The target is an FHA domain-containing protein from Actinomycetota, or possibly a single domain of it. The site spans several strands and nearby loops, where hydrophobic and aromatic side chains lie among charged ones.

Target sequence: MASLEIEGVEQTIDLQDKTEHTLGRMDSASHSYPDVDLNPFNAADAGVSRRHAKITRLGEDRYYVMDLSSTNYTFVNGEQLEPFEPKVLTDGDEILLGTLKLFFRA

The starting design is a 63-residue minibinder that meets this site with two helices: QNAIIRMLKHDLSGMKRWLRKYQAGGSDESRELAKFMKIEIRRFEKKLAAEEKKEAARKAAAQ

In silico complex, binder last:
């Protein structure tokens, strides 16, 4: 049920398979293997870090996003998160990783 | 010193500052965020302990 939509992309990213998903750019040279690899969506050009943000589910239906000290920050509905500042996610929330725009669906 | 260990220690310091802020708050939201932060801090502390164990093993092997 919970998923991420990427602006301008028909494919969605399912968040139901794990309780936590690291979002970022995969890079084997630096051993970066996020749970969600955003490289296919021009993440490097958008300023997405290799380890950018993390979405965590607690219980059945509570989701949180936390910035992982990214270079170009995480924004939720236009508000910049401080490093490791958590934010509760609600259906329809806009998440900006650098300039890459995502929408949380629950 | 291992760069990962330094990063995790810095991350934990930041996370604990957020936890203290939320624990001082009186709202339901602050209590919820404090609960979340306690769980995340425990996860990061486990990662740090594992990295410290690897570092100690490397130092022992290099003797």
């Amino acid at each position: 049920m919970a998923s991420l939509e990427i602006e301008g992309v028909e494919q969605t990213i399912d968040l139901q398979d794990k309780t936590e998903h690291t979002l970022g750019r995969m890079d084997s040279a630096s051993h970066s293997y996020p749970d969600v690899d955003l490289n296919p969506f021009n993440a490097a050009d958008a300023g997405v870090s290799r380890r950018h943000a993390k979405i965590t589910r607690l219980g059945e239906d509570r989701y949180y996003v936390m910035d992982l000290s990214s270079t170009n920050y995480t924004f939720v509905n236009g508000e910049q998160l401080e490093p490791f500042e958590p934010k509760v996610l609600t259906d329809g929330d806009e998440i900006l990783l650098g300039t890459l725009k995502l929408f949380f669906r629950a | 010193q291992n760069a990962i260990i330094r990063m995790l220690k810095h991350d934990l310091s930041g996370m604990k500052r957020w936890l203290r802020k939320y624990q001082a708050g009186g709202s339901d939201e602050s209590r919820e965020l404090a609960k979340f932060m306690k769980i995340e801090i425990r996860r990061f502390e486990k990662k740090l302990a594992a990295e410290e164990k690897k570092e100690a093993a490397r130092k022992a092997a290099a003797q």

All structures here are computed, and every statement about binding is a prediction drawn from a modelled interface, not a measurement.

At the start, the binder's first helix sets Asp11 against the target's Arg51, Met15 against Met66 and Phe84, and Trp18 and Tyr22 along the stretch from Glu82 to Pro86. Its second helix lays Phe36 across the strands, while Glu32, Glu40 and Arg43 form salt bridges with the target's Arg62, Lys54 and Glu20, respectively. Each variant is made from the running best, initially the starting design, and compared with it.

When introduced into this binder, Lys16Arg is predicted to improve binding to the target. Neither lysine nor arginine makes a lasting target contact from this position on the first helix. On the other helix, Arg43 gains packing against the target's Glu20, but the contacts offer no direct explanation for the improvement. Arg16 is carried forward.

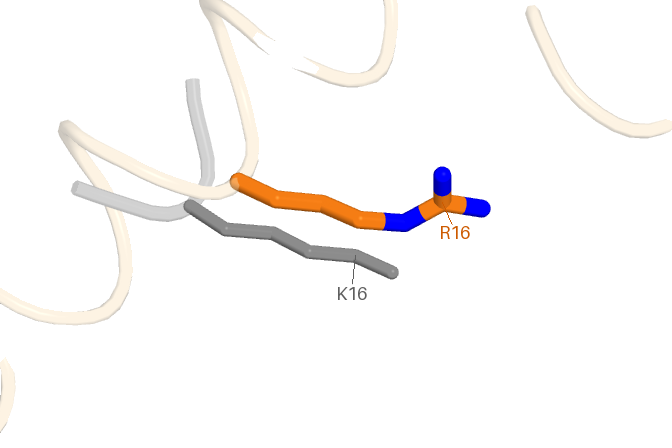
Lys16Arg, with the old side chain in gray and the new one in orange; target residues, blue in close-ups, are too distant to be drawn here. Throughout, dashed lines are the polar contacts of just the one model drawn; some don't hold up in repeat predictions, and the text doesn't count them.

Relative to the running best, Arg43Met is predicted to bind about the same. Arg43, on the second helix, pairs with the target's Glu20 but also sits near the positive charge of its Lys54. Methionine only grazes those residues and Thr56, while the binder's Glu40 gains contact with the target's Met66. Losing an attraction and a repulsion together may roughly cancel out. Arg43 stays.

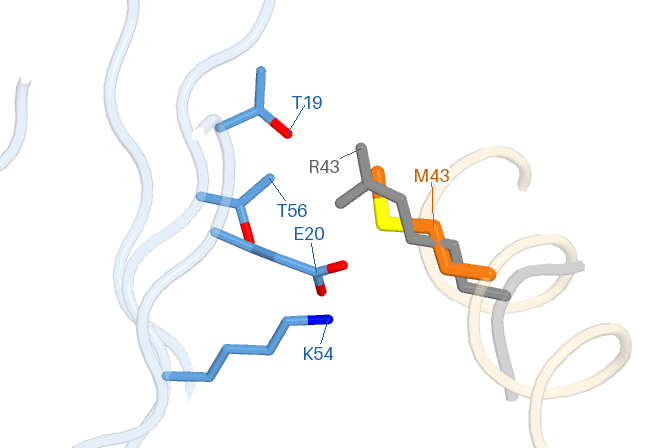
Arg43Met beside the target's Glu20, Lys54 and Thr56.

Once Asp11Val is made, the binder is expected to grip the target far more loosely than the running best does. Asp11 forms a salt bridge from the first helix to the target's loop residue Arg51 and rests against its Phe84. The valine variant cannot be placed reliably on the target, so its contacts are unknown. Valine has no charge to offer Arg51, which suggests that the salt bridge helps position the helix. The change is dropped.

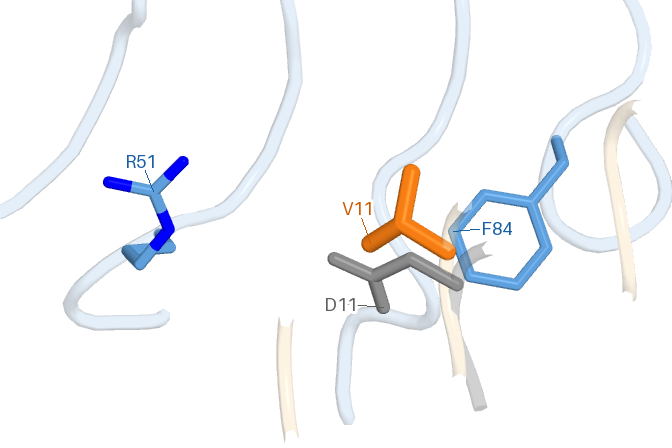
Asp11Val with the target's Arg51 and Phe84.

In models of the complex, the variant combining Trp18Tyr and Glu32Tyr binds far less favorably than the running best. Trp18 lies over the target's Glu82, Phe84 and Glu85 and hydrogen-bonds to the backbone of Pro83. Glu32 pairs with the target's Arg62 and both touches and hydrogen-bonds to Tyr64. No dependable bound arrangement emerges for the variant. Tyrosine reproduces neither the indole's shape nor the carboxylate's charge, so either change could be responsible. Neither is kept.

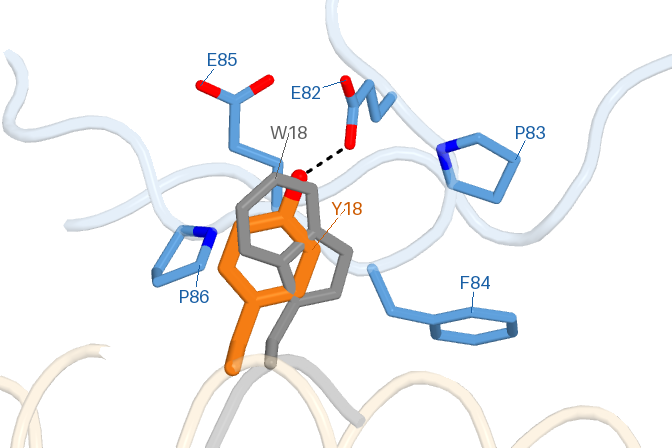
Trp18Tyr along the target's stretch from Glu82 to Pro86.

The variant with Met15Leu and Phe36His is predicted to be strongly affinity-lowering. In the running best, Met15 contacts the target's Met66 and Phe84, and Phe36 covers its Thr56, Leu58, Tyr64 and Pro86. The variant's placement is too uncertain to read contacts from. A shorter, branched side chain on one helix and a more polar ring on the other could each disturb the hydrophobic packing, and this pair cannot separate them. Both are discarded.

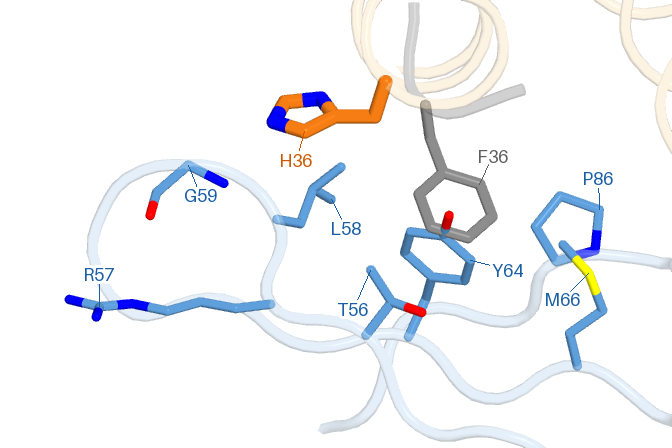
Phe36His among target residues including Thr56, Leu58, Tyr64, Met66 and Pro86.

One would expect the Glu32Lys variant, compared with the running best, to bind the target more weakly. The salt bridge to the target's Arg62 and the hydrogen bond to its Tyr64 both disappear, and lysine merely brushes the tyrosine. A positive side chain is probably a poor match for a spot beside an arginine. Glu32 is retained.

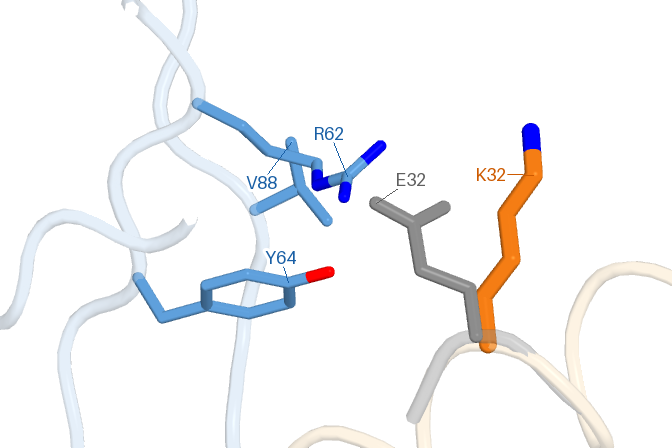
Glu32Lys near the target's Arg62, Tyr64 and Val88.

Introduced into this binder, Phe36Trp greatly impairs predicted binding. Tryptophan still reaches the target's Thr56, Leu58 and Pro86, and it adds contact with Met66 and a hydrogen bond to Thr56. However, it leaves Tyr64, and the binder's Glu32 loses its hold on both Arg62 and Tyr64. The larger ring seems to fit only at its neighbor's expense, a cost that a new hydrogen bond need not repay. Phe36 stays.

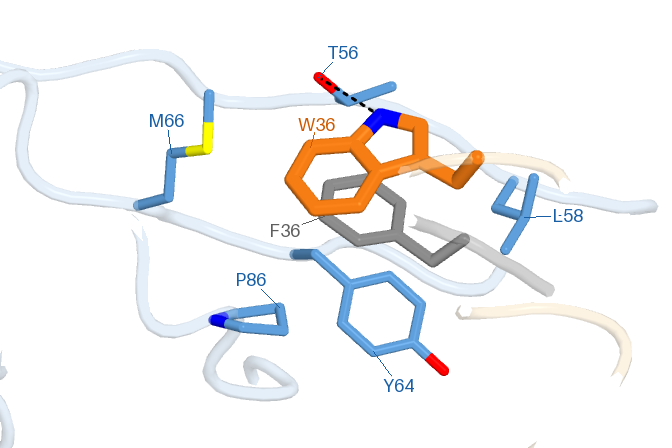
Phe36Trp with the target's Thr56, Leu58, Tyr64, Met66 and Pro86.

Relative to the running best, Met15Phe is predicted to bind better. Phenylalanine meets the same target residues as methionine, Met66 and Phe84, but a broad, rigid ring may fit them more snugly than a flexible chain. Elsewhere, the binder's His10 comes against Phe84, its Lys47 is no longer near the like charge of the target's Lys54, and its Arg43 loses packing against Glu20. Phe15 joins Arg16 in the running best.

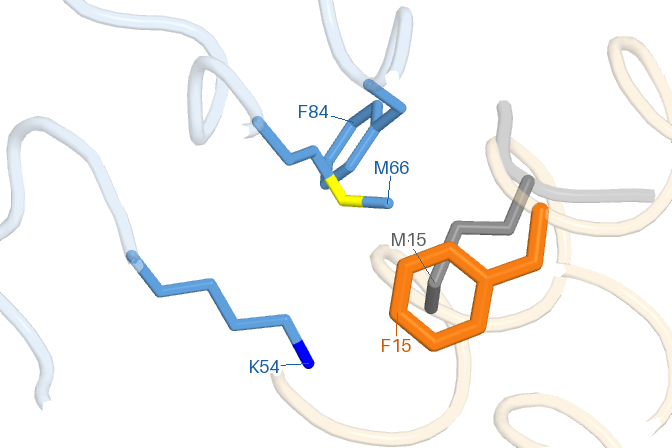
Met15Phe beside the target's Lys54, Met66 and Phe84.

Once Phe36His is made on its own, the modelled binder grips the target far more loosely than the running best does. Histidine keeps contact with the target's Leu58 but gives up Thr56, Tyr64 and Pro86, and the binder's Ile39 also parts from Leu58. The smaller, polar ring appears ill suited to this largely hydrophobic patch. This change could account for the earlier result with Met15Leu, whose own effect remains unknown. It is not kept.

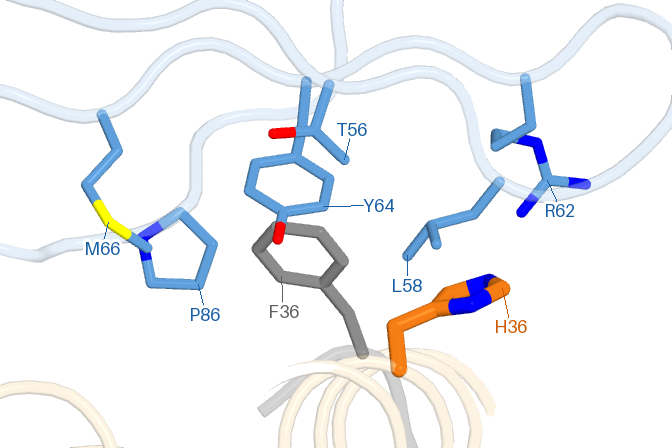
Phe36His with the target's Thr56, Leu58, Arg62, Tyr64, Met66 and Pro86.

In the computed complex, the Trp18Leu variant binds far less favorably than the running best. It has no trustworthy position on the target. Leucine cannot donate tryptophan's hydrogen bond to the backbone of the target's Pro83, and it has less surface to spread over Glu82, Phe84 and Glu85. The indole probably matters for its breadth, its well-placed donor or both, which also fits the earlier variant containing Tyr18. Trp18 remains.

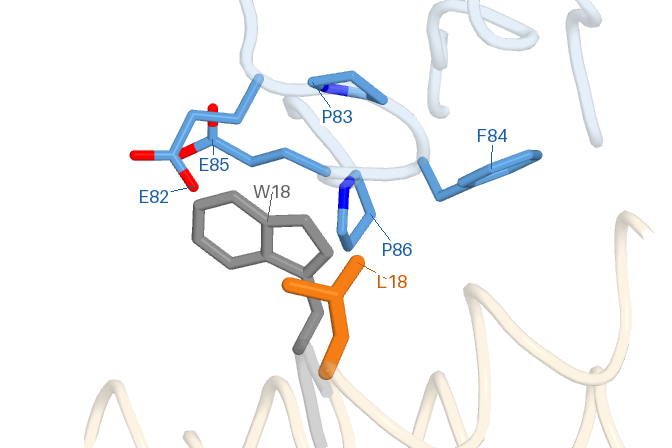
Trp18Leu alongside the target's Glu82, Pro83, Phe84, Glu85 and Pro86.

The variant with Arg17Tyr and Tyr22Phe is predicted to be affinity-enhancing. Both changes are on the first helix. Arg17 only skims the target's Phe84, and Tyr17 has no consistent target contact. Phe22 rests on the target's Pro86 as tyrosine does, so that contact does not need the hydroxyl. The contacts neither explain the gain nor show which change supplies it. Both are carried forward.

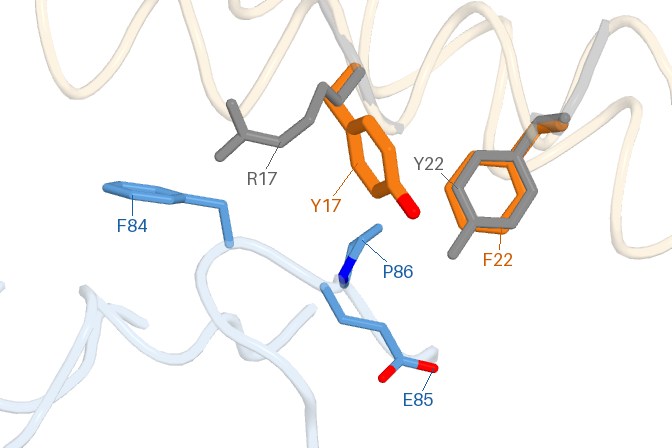
Tyr22Phe and Arg17Tyr with the target's Phe84, Glu85 and Pro86.

One would expect the variant with Gln1Asp and Glu45Lys to bind the target about as tightly as the running best. Position 1, at the binder's amino terminus, and position 45, on its second helix, make no persistent target contact before or after. That probably explains why altering their charges together matters so little. The running best is unchanged.

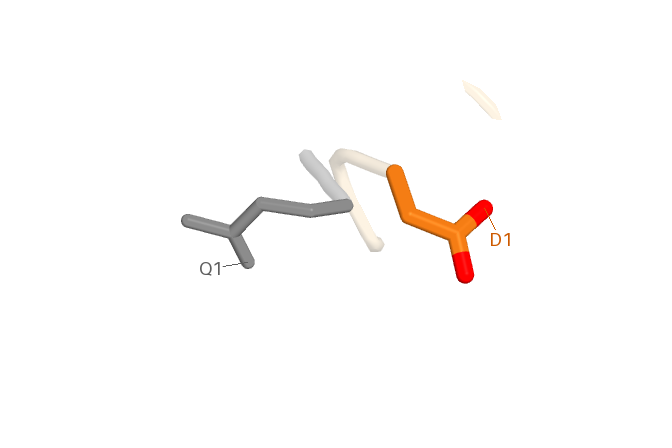
Gln1Asp, with no target residue near enough to be drawn.

When introduced into this binder, Phe36Leu is predicted to impair binding. Leucine preserves contact with the target's Leu58, Tyr64 and Pro86 but not Thr56. Packing is also lost between the binder's Glu32 and the target's Tyr64, and between the binder's Met37 and the target's Met66. Staying hydrophobic may be why leucine costs less than histidine, though it covers less than phenylalanine. The change is set aside.

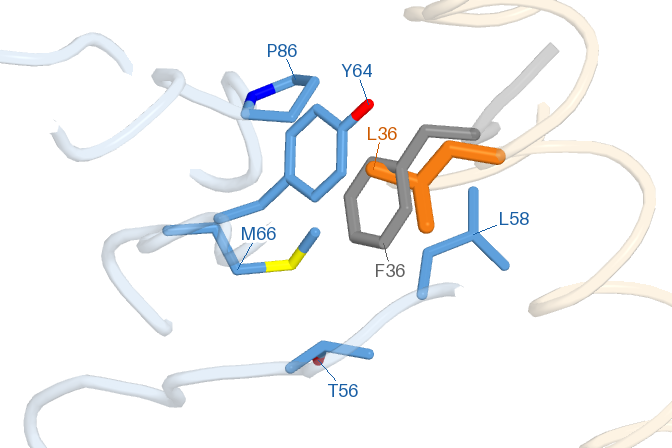
Phe36Leu among the target's Thr56, Leu58, Tyr64, Met66 and Pro86.

Relative to the running best, the variant with Glu32Asn and Met37Tyr is predicted to bind far worse. The shorter, neutral Asn32 loses the links to the target's Arg62 and Tyr64. Tyr37 keeps methionine's contact with the target's Pro86, leaves Met66 and hydrogen-bonds to the backbone of Phe84. The binder's His10 gains packing and a hydrogen bond with the target's Ser69, but Phe36 comes away from the target's Tyr64 and Pro86, and Ile39 from its Leu58. The second helix seems less well seated, through either change or both. Neither is adopted.

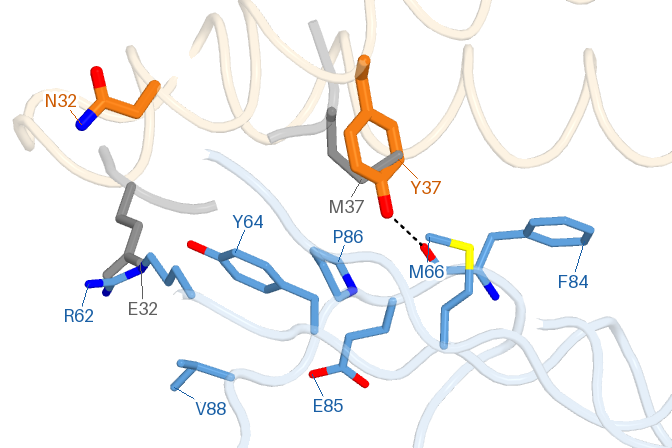
Met37Tyr and Glu32Asn with target residues including Arg62, Tyr64, Met66, Phe84 and Pro86.

Once Phe36His is made in the running best that now carries Tyr17 and Phe22, the binder is expected to grip the target far more loosely. Of phenylalanine's target partners, histidine again retains only Leu58. This time the binder's Glu32 and Leu33 also lose contact with the target's Tyr64. The changes on the first helix apparently do not make a polar ring acceptable here, and Phe36 stays.

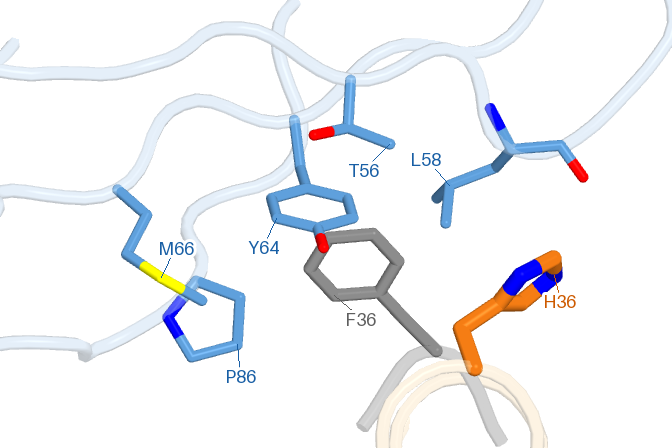
Phe36His beside the target's Thr56, Leu58, Tyr64, Met66 and Pro86.

In models of the complex, the variant with Phe36Ile and Phe44Gly binds about as favorably as the running best. Like leucine, isoleucine contacts the target's Leu58, Tyr64 and Pro86 but misses Thr56. Phe44, further along the second helix, has only glancing contact with the target's Glu20 and Lys54, and glycine has none that persists. The binder's Glu32 loses its hydrogen bond and packing with Tyr64, while its Glu40 takes up both and also meets the target's Met66. This exchange may offset the smaller side chain at position 36, but neither change is tested alone. The pair is not carried forward.

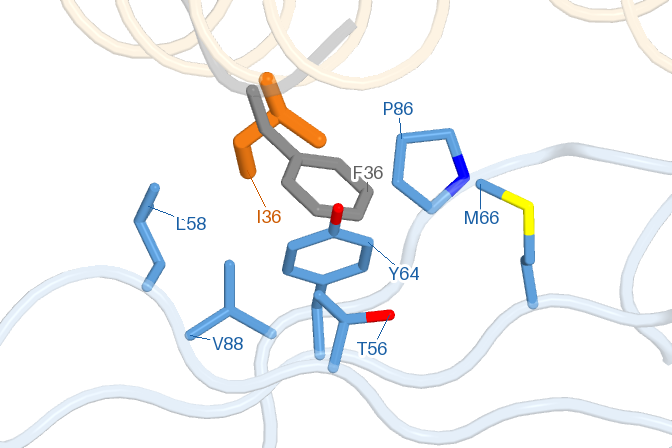
Phe36Ile with the target's Thr56, Leu58, Tyr64, Met66, Pro86 and Val88.

The best design overall carries Met15Phe, Lys16Arg, Arg17Tyr and Tyr22Phe. It is predicted to bind far better than the starting design, and its interface is modelled with confidence.

Final sequence: QNAIIRMLKHDLSGFRYWLRKFQAGGSDESRELAKFMKIEIRRFEKKLAAEEKKEAARKAAAQ

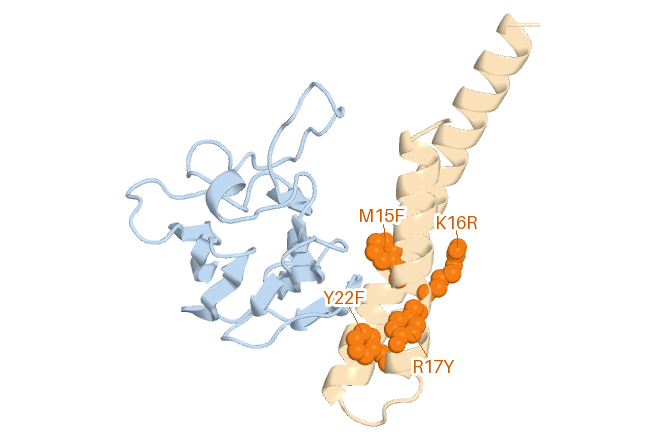
The whole final complex, with the target in pale blue, the binder in pale orange and the side chains that differ from the start as orange spheres.

For this target, the predictions favor an aromatic, hydrophobic center flanked by acidic side chains. On the binder's first helix, they favor Phe15 against the target's Met66 and Phe84, and Trp18 spread from Glu82 to Pro86 with a hydrogen bond to the Pro83 backbone. Arg16 and the pair Tyr17 and Phe22 are also favored, for reasons the contacts leave open. On the second helix, position 36 calls for a hydrophobic side chain that fits over the target's Leu58, Tyr64 and Pro86. Phenylalanine is the best-supported choice, matched only by isoleucine together with Gly44. At the edges, the binder's Asp11 and Glu32 answer the target's Arg51 and Arg62, while position 43 tolerates methionine in place of arginine.

The predictions argue against valine in place of Asp11, a positive charge at position 32, a smaller side chain in place of Trp18, and histidine, tryptophan or, less severely, leucine at position 36. They also disfavor variants that gain hydrogen bonds while loosening the second helix's hold around the target's Arg62 and Tyr64.